The target is a DUF2508 domain-containing protein from Oscillospiraceae, possibly just one domain of it. The site is a largely helical surface mixing hydrophobic and charged side chains, with a loop near the N-terminus alongside.

Target sequence: MKEAFGPADNIADGKMYLRLAADMDNRIAELRDRFNSTGDMQFYYKIQELKKIRREHRDTAALLLRRGELREREKAGKGEHCR

The starting binder, a nanobody: EVQLVESGGGLVQAGGSLRLSCAASGFTVSGNDATWYRQAPGKEREWVAAISSDDFTLYADSVKGRFTISRDNSKNTVYLQMNSLKPEDTAVYYCNVKRRLSSGNILDYWGQGTQVTVSS

This is the structural model for those sequences.
């Protein structure tokens, strides 16, 4: 079993991925403004690409947060600080 | 066999620079997410920089503007360029790569770490 970090590290990792996803919101908003002002379809296609990446980051975050919560409960059930 | 090997750590004066390398074998860094972590004695490990499979980057506030993460797919290596180093950057630095499986699960790969020591 490849143990990376304890439960807290998985939760921090998940939050990092939520920040990556939030950065996509800002990028999408900027591109949406450019598409609205120019009508240039290159911005529309880029927006669709960023939405896919945002979803991937959100899915990764959800997985890591769940893993961290499960590992934290498992550690608490053993009654000691485990890695 | 999958392996990550960090290198480039060492002793450097405050204000100096180092470049850490994380060389992968057994899989490609292209298409995967990479993150540099650090851990100082007596402190929790913390992420400092991440680069997504699509080359989007994220930095912790404490290193933003000083550190740069990058990836060279031709060398299958992830880098951390650390400029304007401070004594508080002293830590063991770890490379992490997350590989998404077709099942939807994520495998974490870790290197052994490389020591960075910044003297005042």
């Amino acid at each position: 079993m490849k143990e990376a970090f304890g439960p807290a590290d998985n939760i921090a990792d998940g939050k990092m991925y939520l920040r990556l996803a939030a950065d996509m919101d800002n990028r999408i908003a900027e591109l949406r403004d450019r598409f609205n002002s120019t009508g240039d379809m290159q911005f529309y296609y880029k927006i669709q690409e960023l939405k896919k990446i945002r979803r991937e980051h959100r899915d990764t975050a959800a997985l890591l947060l769940r893993r961290g919560e499960l590992r934290e409960r498992e550690k608490a059930g053993k009654g000691e600080h485990c890695r | 066999e999958v392996q990550l090997v960090e290198s480039g750590g060492g002793l450097v004066q405050a204000g100096g620079s180092l470049r850490l390398s994380c060389a992968a074998s057994g899989f490609t860094v292209s298409g995967n997410d990479a993150t540099w972590y650090r851990q100082a004695p007596g402190k929790e490990r913390e992420w400092v920089a991440a680069i997504s499979s699509d080359d989007f980057t994220l930095y912790a506030d404490s290193v933003k503007g000083r550190f740069t993460i990058s990836r060279d797919n031709s060398k299958n290596t992830v880098y951390l360029q650390m400029n304007s180093l401070k004594p508080e950057d002293t830590a063991v630095y770890y490379c992490n790569v997350k590989r998404r499986l077709s099942s939807g699960n994520i495998l974490d790969y870790w290197g052994q770490g490389t020591q960075v020591t910044v003297s005042s």

Numbering runs sequentially along each chain, not by an antibody scheme. Each variant alters the baseline, the best binder so far. All structures and outcomes here are a model's predictions, not laboratory measurements.

What happens with F to I at position 56 and R to K at position 100? F56, in CDR2, rests against target M24, R27, L50 and I53, while R100, in CDR3, hydrogen-bonds to target T60.

Prediction: The variant scores below the baseline. The model cannot place it reliably, and neither substitution can be blamed alone.

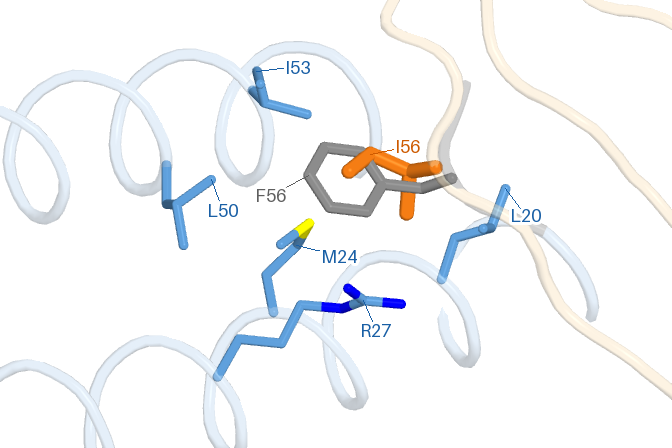
F to I at position 56 near target M24, R27 and I53, with the old side chain gray, the new one orange and target residues blue. The close-ups each come from a single predicted structure, whose polar contacts are dashed; the text goes by what most predictions agree on, which may be fewer bonds.

How about Y to F at position 59, K to R at position 98 and D to E at position 108? Y59 grazes target R19. K98 pairs with target D13 and touches Y17 and L64. D108 pairs with target R67 but sits near the like-charged D13.

Prediction: The modelled interface improves, and all three substitutions are kept. F59's backbone hydrogen-bonds to target R19, R98 retains the D13 salt bridge, and E108 only brushes the target. Less repulsion from D13 may contribute.

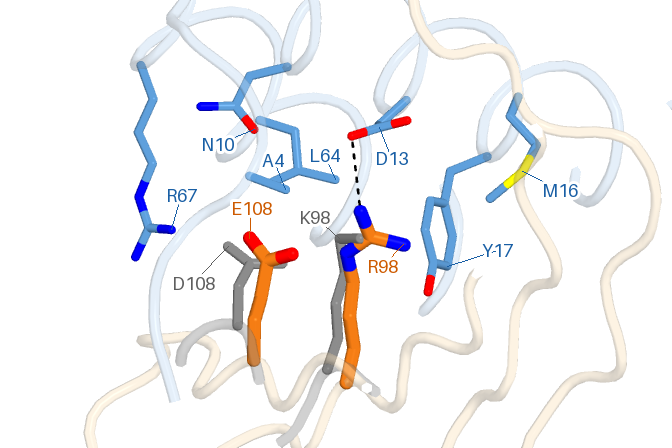
K to R at position 98 and D to E at position 108, with target D13, Y17 and R67.

What follows from F to Y at position 56, I to S at position 106 and Y to N at position 109? F56 covers the patch around target M24, I106 leans on target T60 and L63, and Y109 has no steady contact.

Prediction: Predicted binding is much weaker. Y56 hydrogen-bonds to target D23 but leaves M24, L50 and I53, while S106 scarcely reaches target L63. Lost hydrophobic contact is a plausible cause.

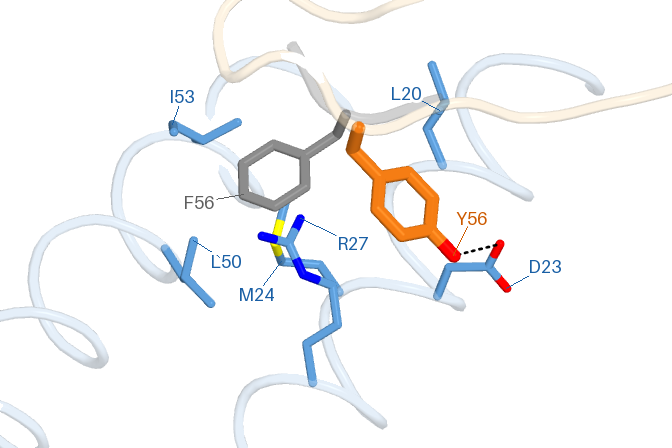
F to Y at position 56, with target L20, D23, M24 and R27.

What if F to I at position 56 comes with R to T at position 100 and G to S at position 104? F56 occupies the same patch, R100 hydrogen-bonds to target T60 and the E56 backbone, and G104 skims target L63.

Prediction: This variant comes out far behind, with no dependable pose to show why.

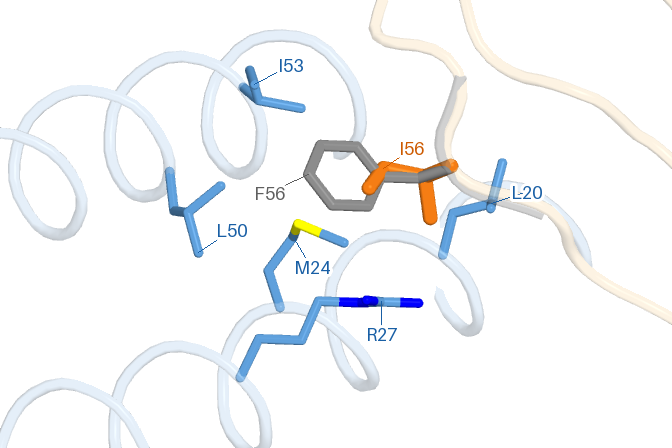
F to I at position 56, overlaid on the earlier pose beside target M24, R27 and I53.

How do L to K at position 58 and N to Y at position 105 fare? L58, in CDR2, nestles against target M16, R19 and L20; N105 has no regular partner.

Prediction: The pair is predicted to diminish binding sharply, and the binder's placement becomes uncertain. Lysine may be ill-suited to hydrophobic neighbors and a positive arginine, though its effect is not isolated.

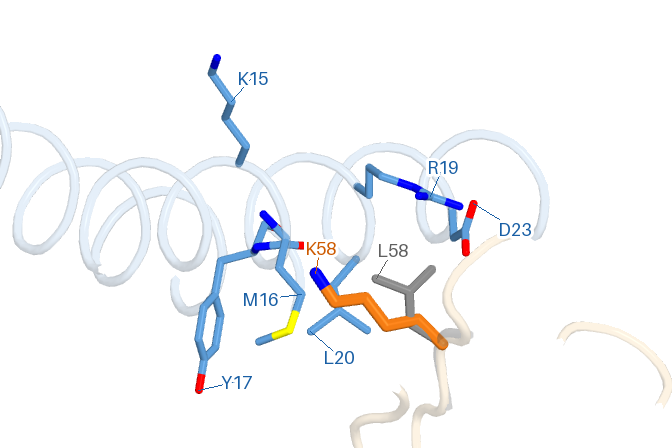
L to K at position 58, overlaid on the earlier pose with target M16, R19 and L20.

What about D to E at position 33 with L to I at position 58? D33, in CDR1, hydrogen-bonds to target Y17, and L58 spans target M16, R19 and L20.

Prediction: The modelled interface deteriorates. E33 keeps its hydrogen bond and reaches target H57, but also approaches the negative E56. I58 loses target R19, and F56 loses target M24. Either repulsion or looser packing could be responsible.

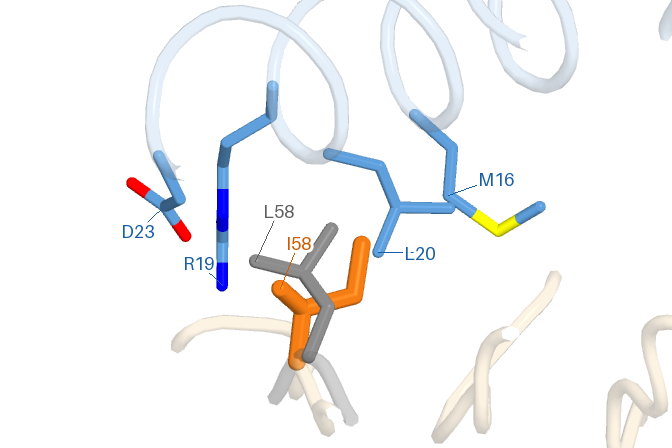
L to I at position 58, with target M16, R19 and L20.

What does R to Y at position 100 do? The arginine lies against target E56, hydrogen-bonding to its backbone and to T60.

Prediction: The variant comes out behind. The binder adopts a different pose, with Y100 against target K52, suggesting that arginine helps position this baseline.

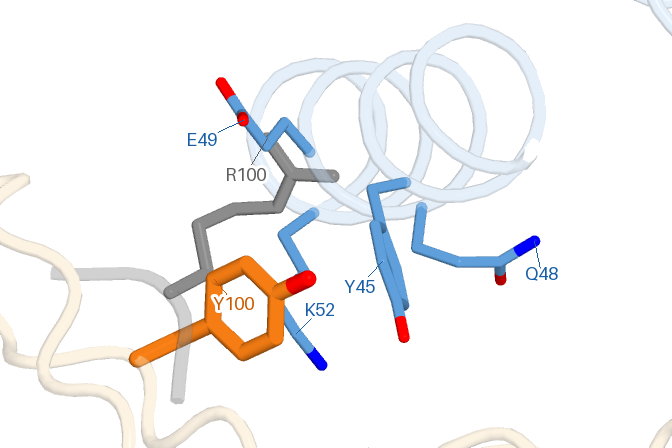
R to Y at position 100, with the old binder overlaid on the new pose near target E49 and K52.

And L to M at position 58? Leucine's branched side chain meets target M16, R19 and L20.

Prediction: It scores far below the baseline. Methionine touches the same residues, so the contacts do not explain the drop.

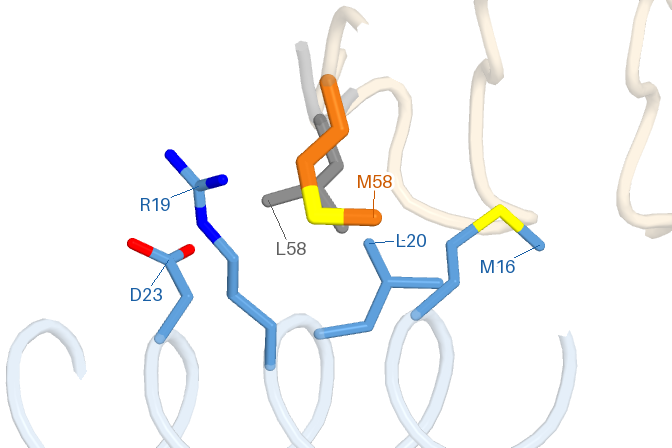
L to M at position 58 beside target M16, R19 and L20.

What comes of D to A at position 54? This CDR2 aspartate touches target I53 and lies near the acidic E49 and E56.

Prediction: The substitution is predicted to boost binding and joins the baseline. A54 stays against target I53, and binder S52 gains a hydrogen bond to target H57. Removing a negative charge from acidic surroundings probably relieves repulsion.

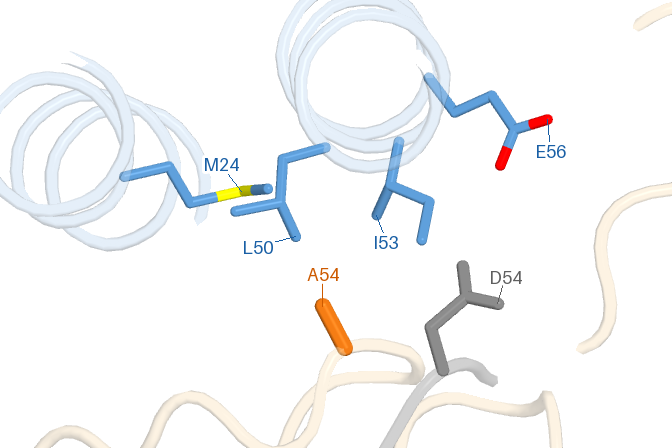
D to A at position 54, with target M24, I53 and E56.

How does R to W at position 98 play out? R98 forms a salt bridge with target D13 and lies along Y17.

Prediction: Predicted binding is far weaker, and no convincing complex emerges. Tryptophan cannot supply the charge and may be too bulky here.

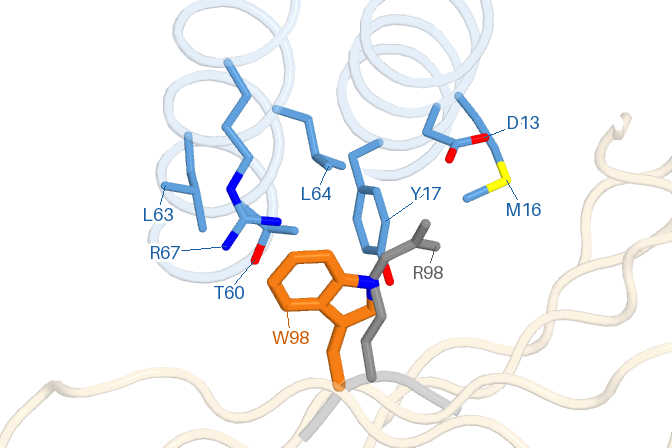
R to W at position 98, with target D13, Y17 and L64.

What if F to T at position 56 accompanies R to Y at position 100? F56 now contacts target D23, M24 and R27, while R100 touches target E56 and hydrogen-bonds to T60.

Prediction: The pair comes out ahead and is carried forward. T56 touches target L20 and hydrogen-bonds to D23 and R27. Y100 lies against target E56 and hydrogen-bonds to D59. Binder A54 adds contact with target M24 and a backbone hydrogen bond to R27. Tyrosine alone scored lower earlier, so its value seems to depend on context, perhaps the smaller T56, A54 or both.

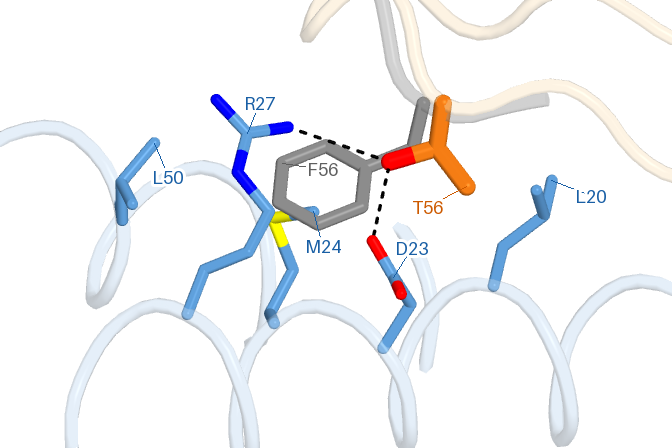
F to T at position 56, with target L20, D23 and R27.

What is the effect of A to S at position 50? Alanine's methyl group sits against target M16.

Prediction: The modelled interface deteriorates badly. The binder docks differently, with S50 just grazing target G39 and M41. A hydroxyl may be unwelcome at the original hydrophobic contact.

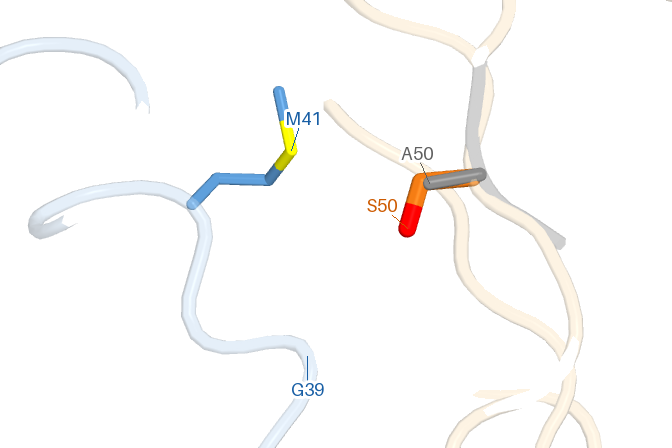
A to S at position 50, with the old binder overlaid on the new pose near target G39 and M41.

How about T to R at position 56, F to I at position 59 and R to L at position 98? T56 hydrogen-bonds to target D23 and R27, F59 brushes target R19, and R98 now rests on target Y17 and L64.

Prediction: The variant falls far behind in the prediction. Without a trustworthy pose, the loss cannot be traced to particular contacts.

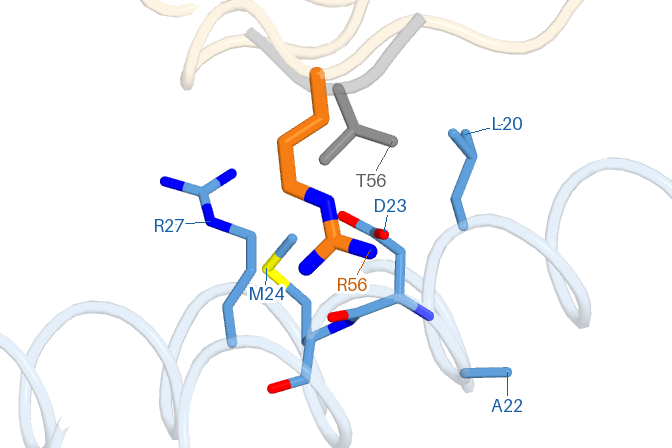
T to R at position 56, overlaid on the earlier pose with target D23 and R27.

What do L to W at position 58, F to Y at position 59 and N to W at position 105 bring? L58 contacts target M16, R19 and L20, F59 lightly touches R19, and N105 has no lasting contact.

Prediction: Expected binding is much weaker, and the model settles on no clear arrangement. Crowding at position 58 is one possibility.

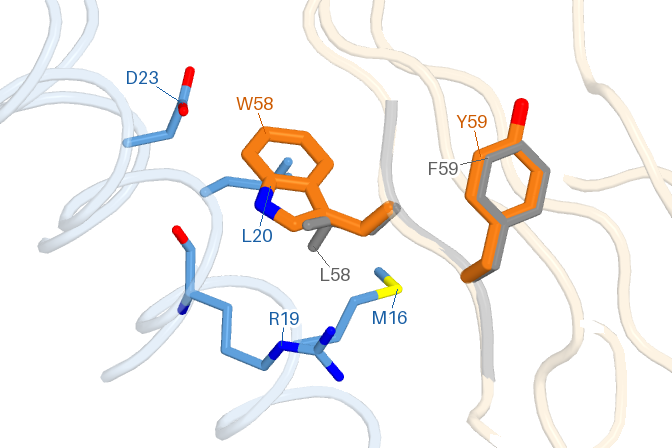
L to W at position 58 and F to Y at position 59, overlaid on the earlier pose with target M16, R19 and L20.

What happens with S to G at position 53 and E to K at position 108? S53 skims target I53 and H57. E108 now touches target F5 and forms a salt bridge with R67.

Prediction: The pair scores far below the baseline, with its docking unresolved. Reversing the charge beside target R67 likely hurts, although glycine could also loosen CDR2.

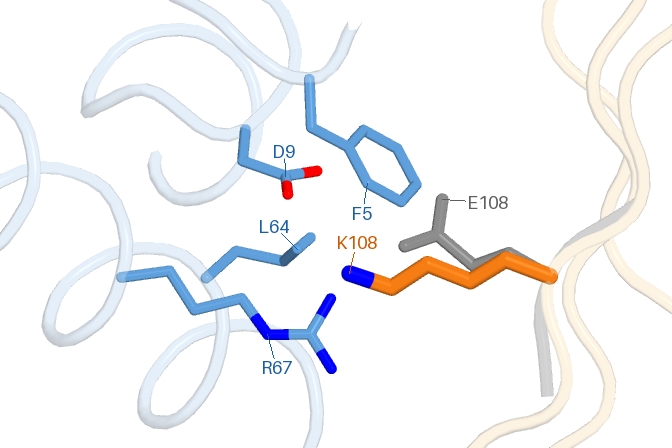
E to K at position 108, overlaid on the earlier pose with target F5 and R67.

How do S to N at position 52, R to K at position 98 and G to P at position 104 fare? S52 touches target L20, R98 meets target Y17 and L64, and G104 has no steady partner.

Prediction: Together they are predicted to diminish binding greatly. The pose shifts: N52 hydrogen-bonds to target H57, K98 keeps Y17 but loses L64, and P104 grazes L63 and R67. Binder A54 leaves target M24 and I53, so lost packing may outweigh the new bond.

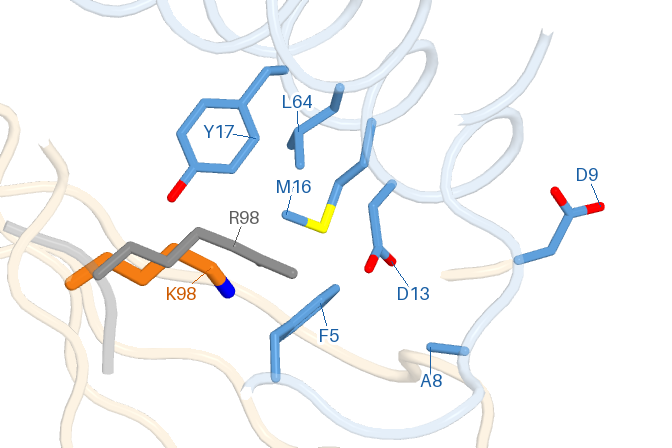
R to K at position 98, with target D13, Y17 and L64.

The best design carries A54, T56, F59, R98, Y100 and E108. It scores far above the starting nanobody, and its interface is modelled with confidence.

Final sequence: EVQLVESGGGLVQAGGSLRLSCAASGFTVSGNDATWYRQAPGKEREWVAAISSADTTLFADSVKGRFTISRDNSKNTVYLQMNSLKPEDTAVYYCNVRRYLSSGNILEYWGQGTQVTVSS

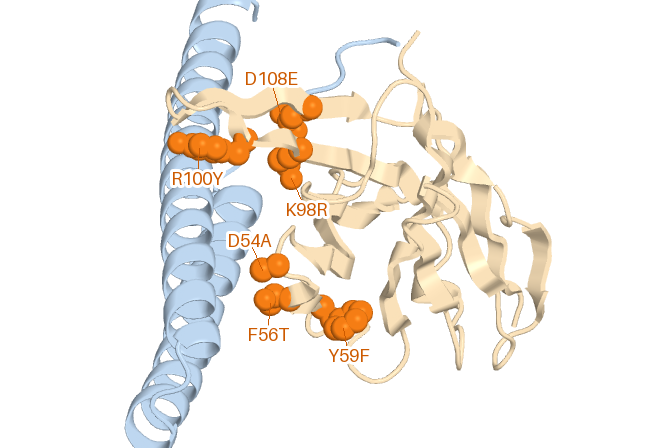
The whole final complex, with the target pale blue, the binder pale orange and side chains that differ from the start as orange spheres.

The predictions favor a hydrophobic center, with binder A50 and L58 against target M16, supported by T35 and W47. Even modest single substitutions at 50 or 58 are costly. Nearby, they favor a small, uncharged residue at 54, and the combination of T56 and Y100, whose hydroxyl-bearing side chains suit target D23, R27 and D59.

The favored design also keeps arginine at 98 along target Y17 and L64, a hydrophobic residue at 106 against target L63, and an acid at 108 facing target R67, though most of that evidence comes from combined substitutions. Binder D33 and Y37 hydrogen-bond to target Y17 and D13, and W110 covers target F5. The predictions argue against an acid at 54, serine at 50, replacing leucine at 58, tryptophan at 98 and, less certainly, a positive charge at 108.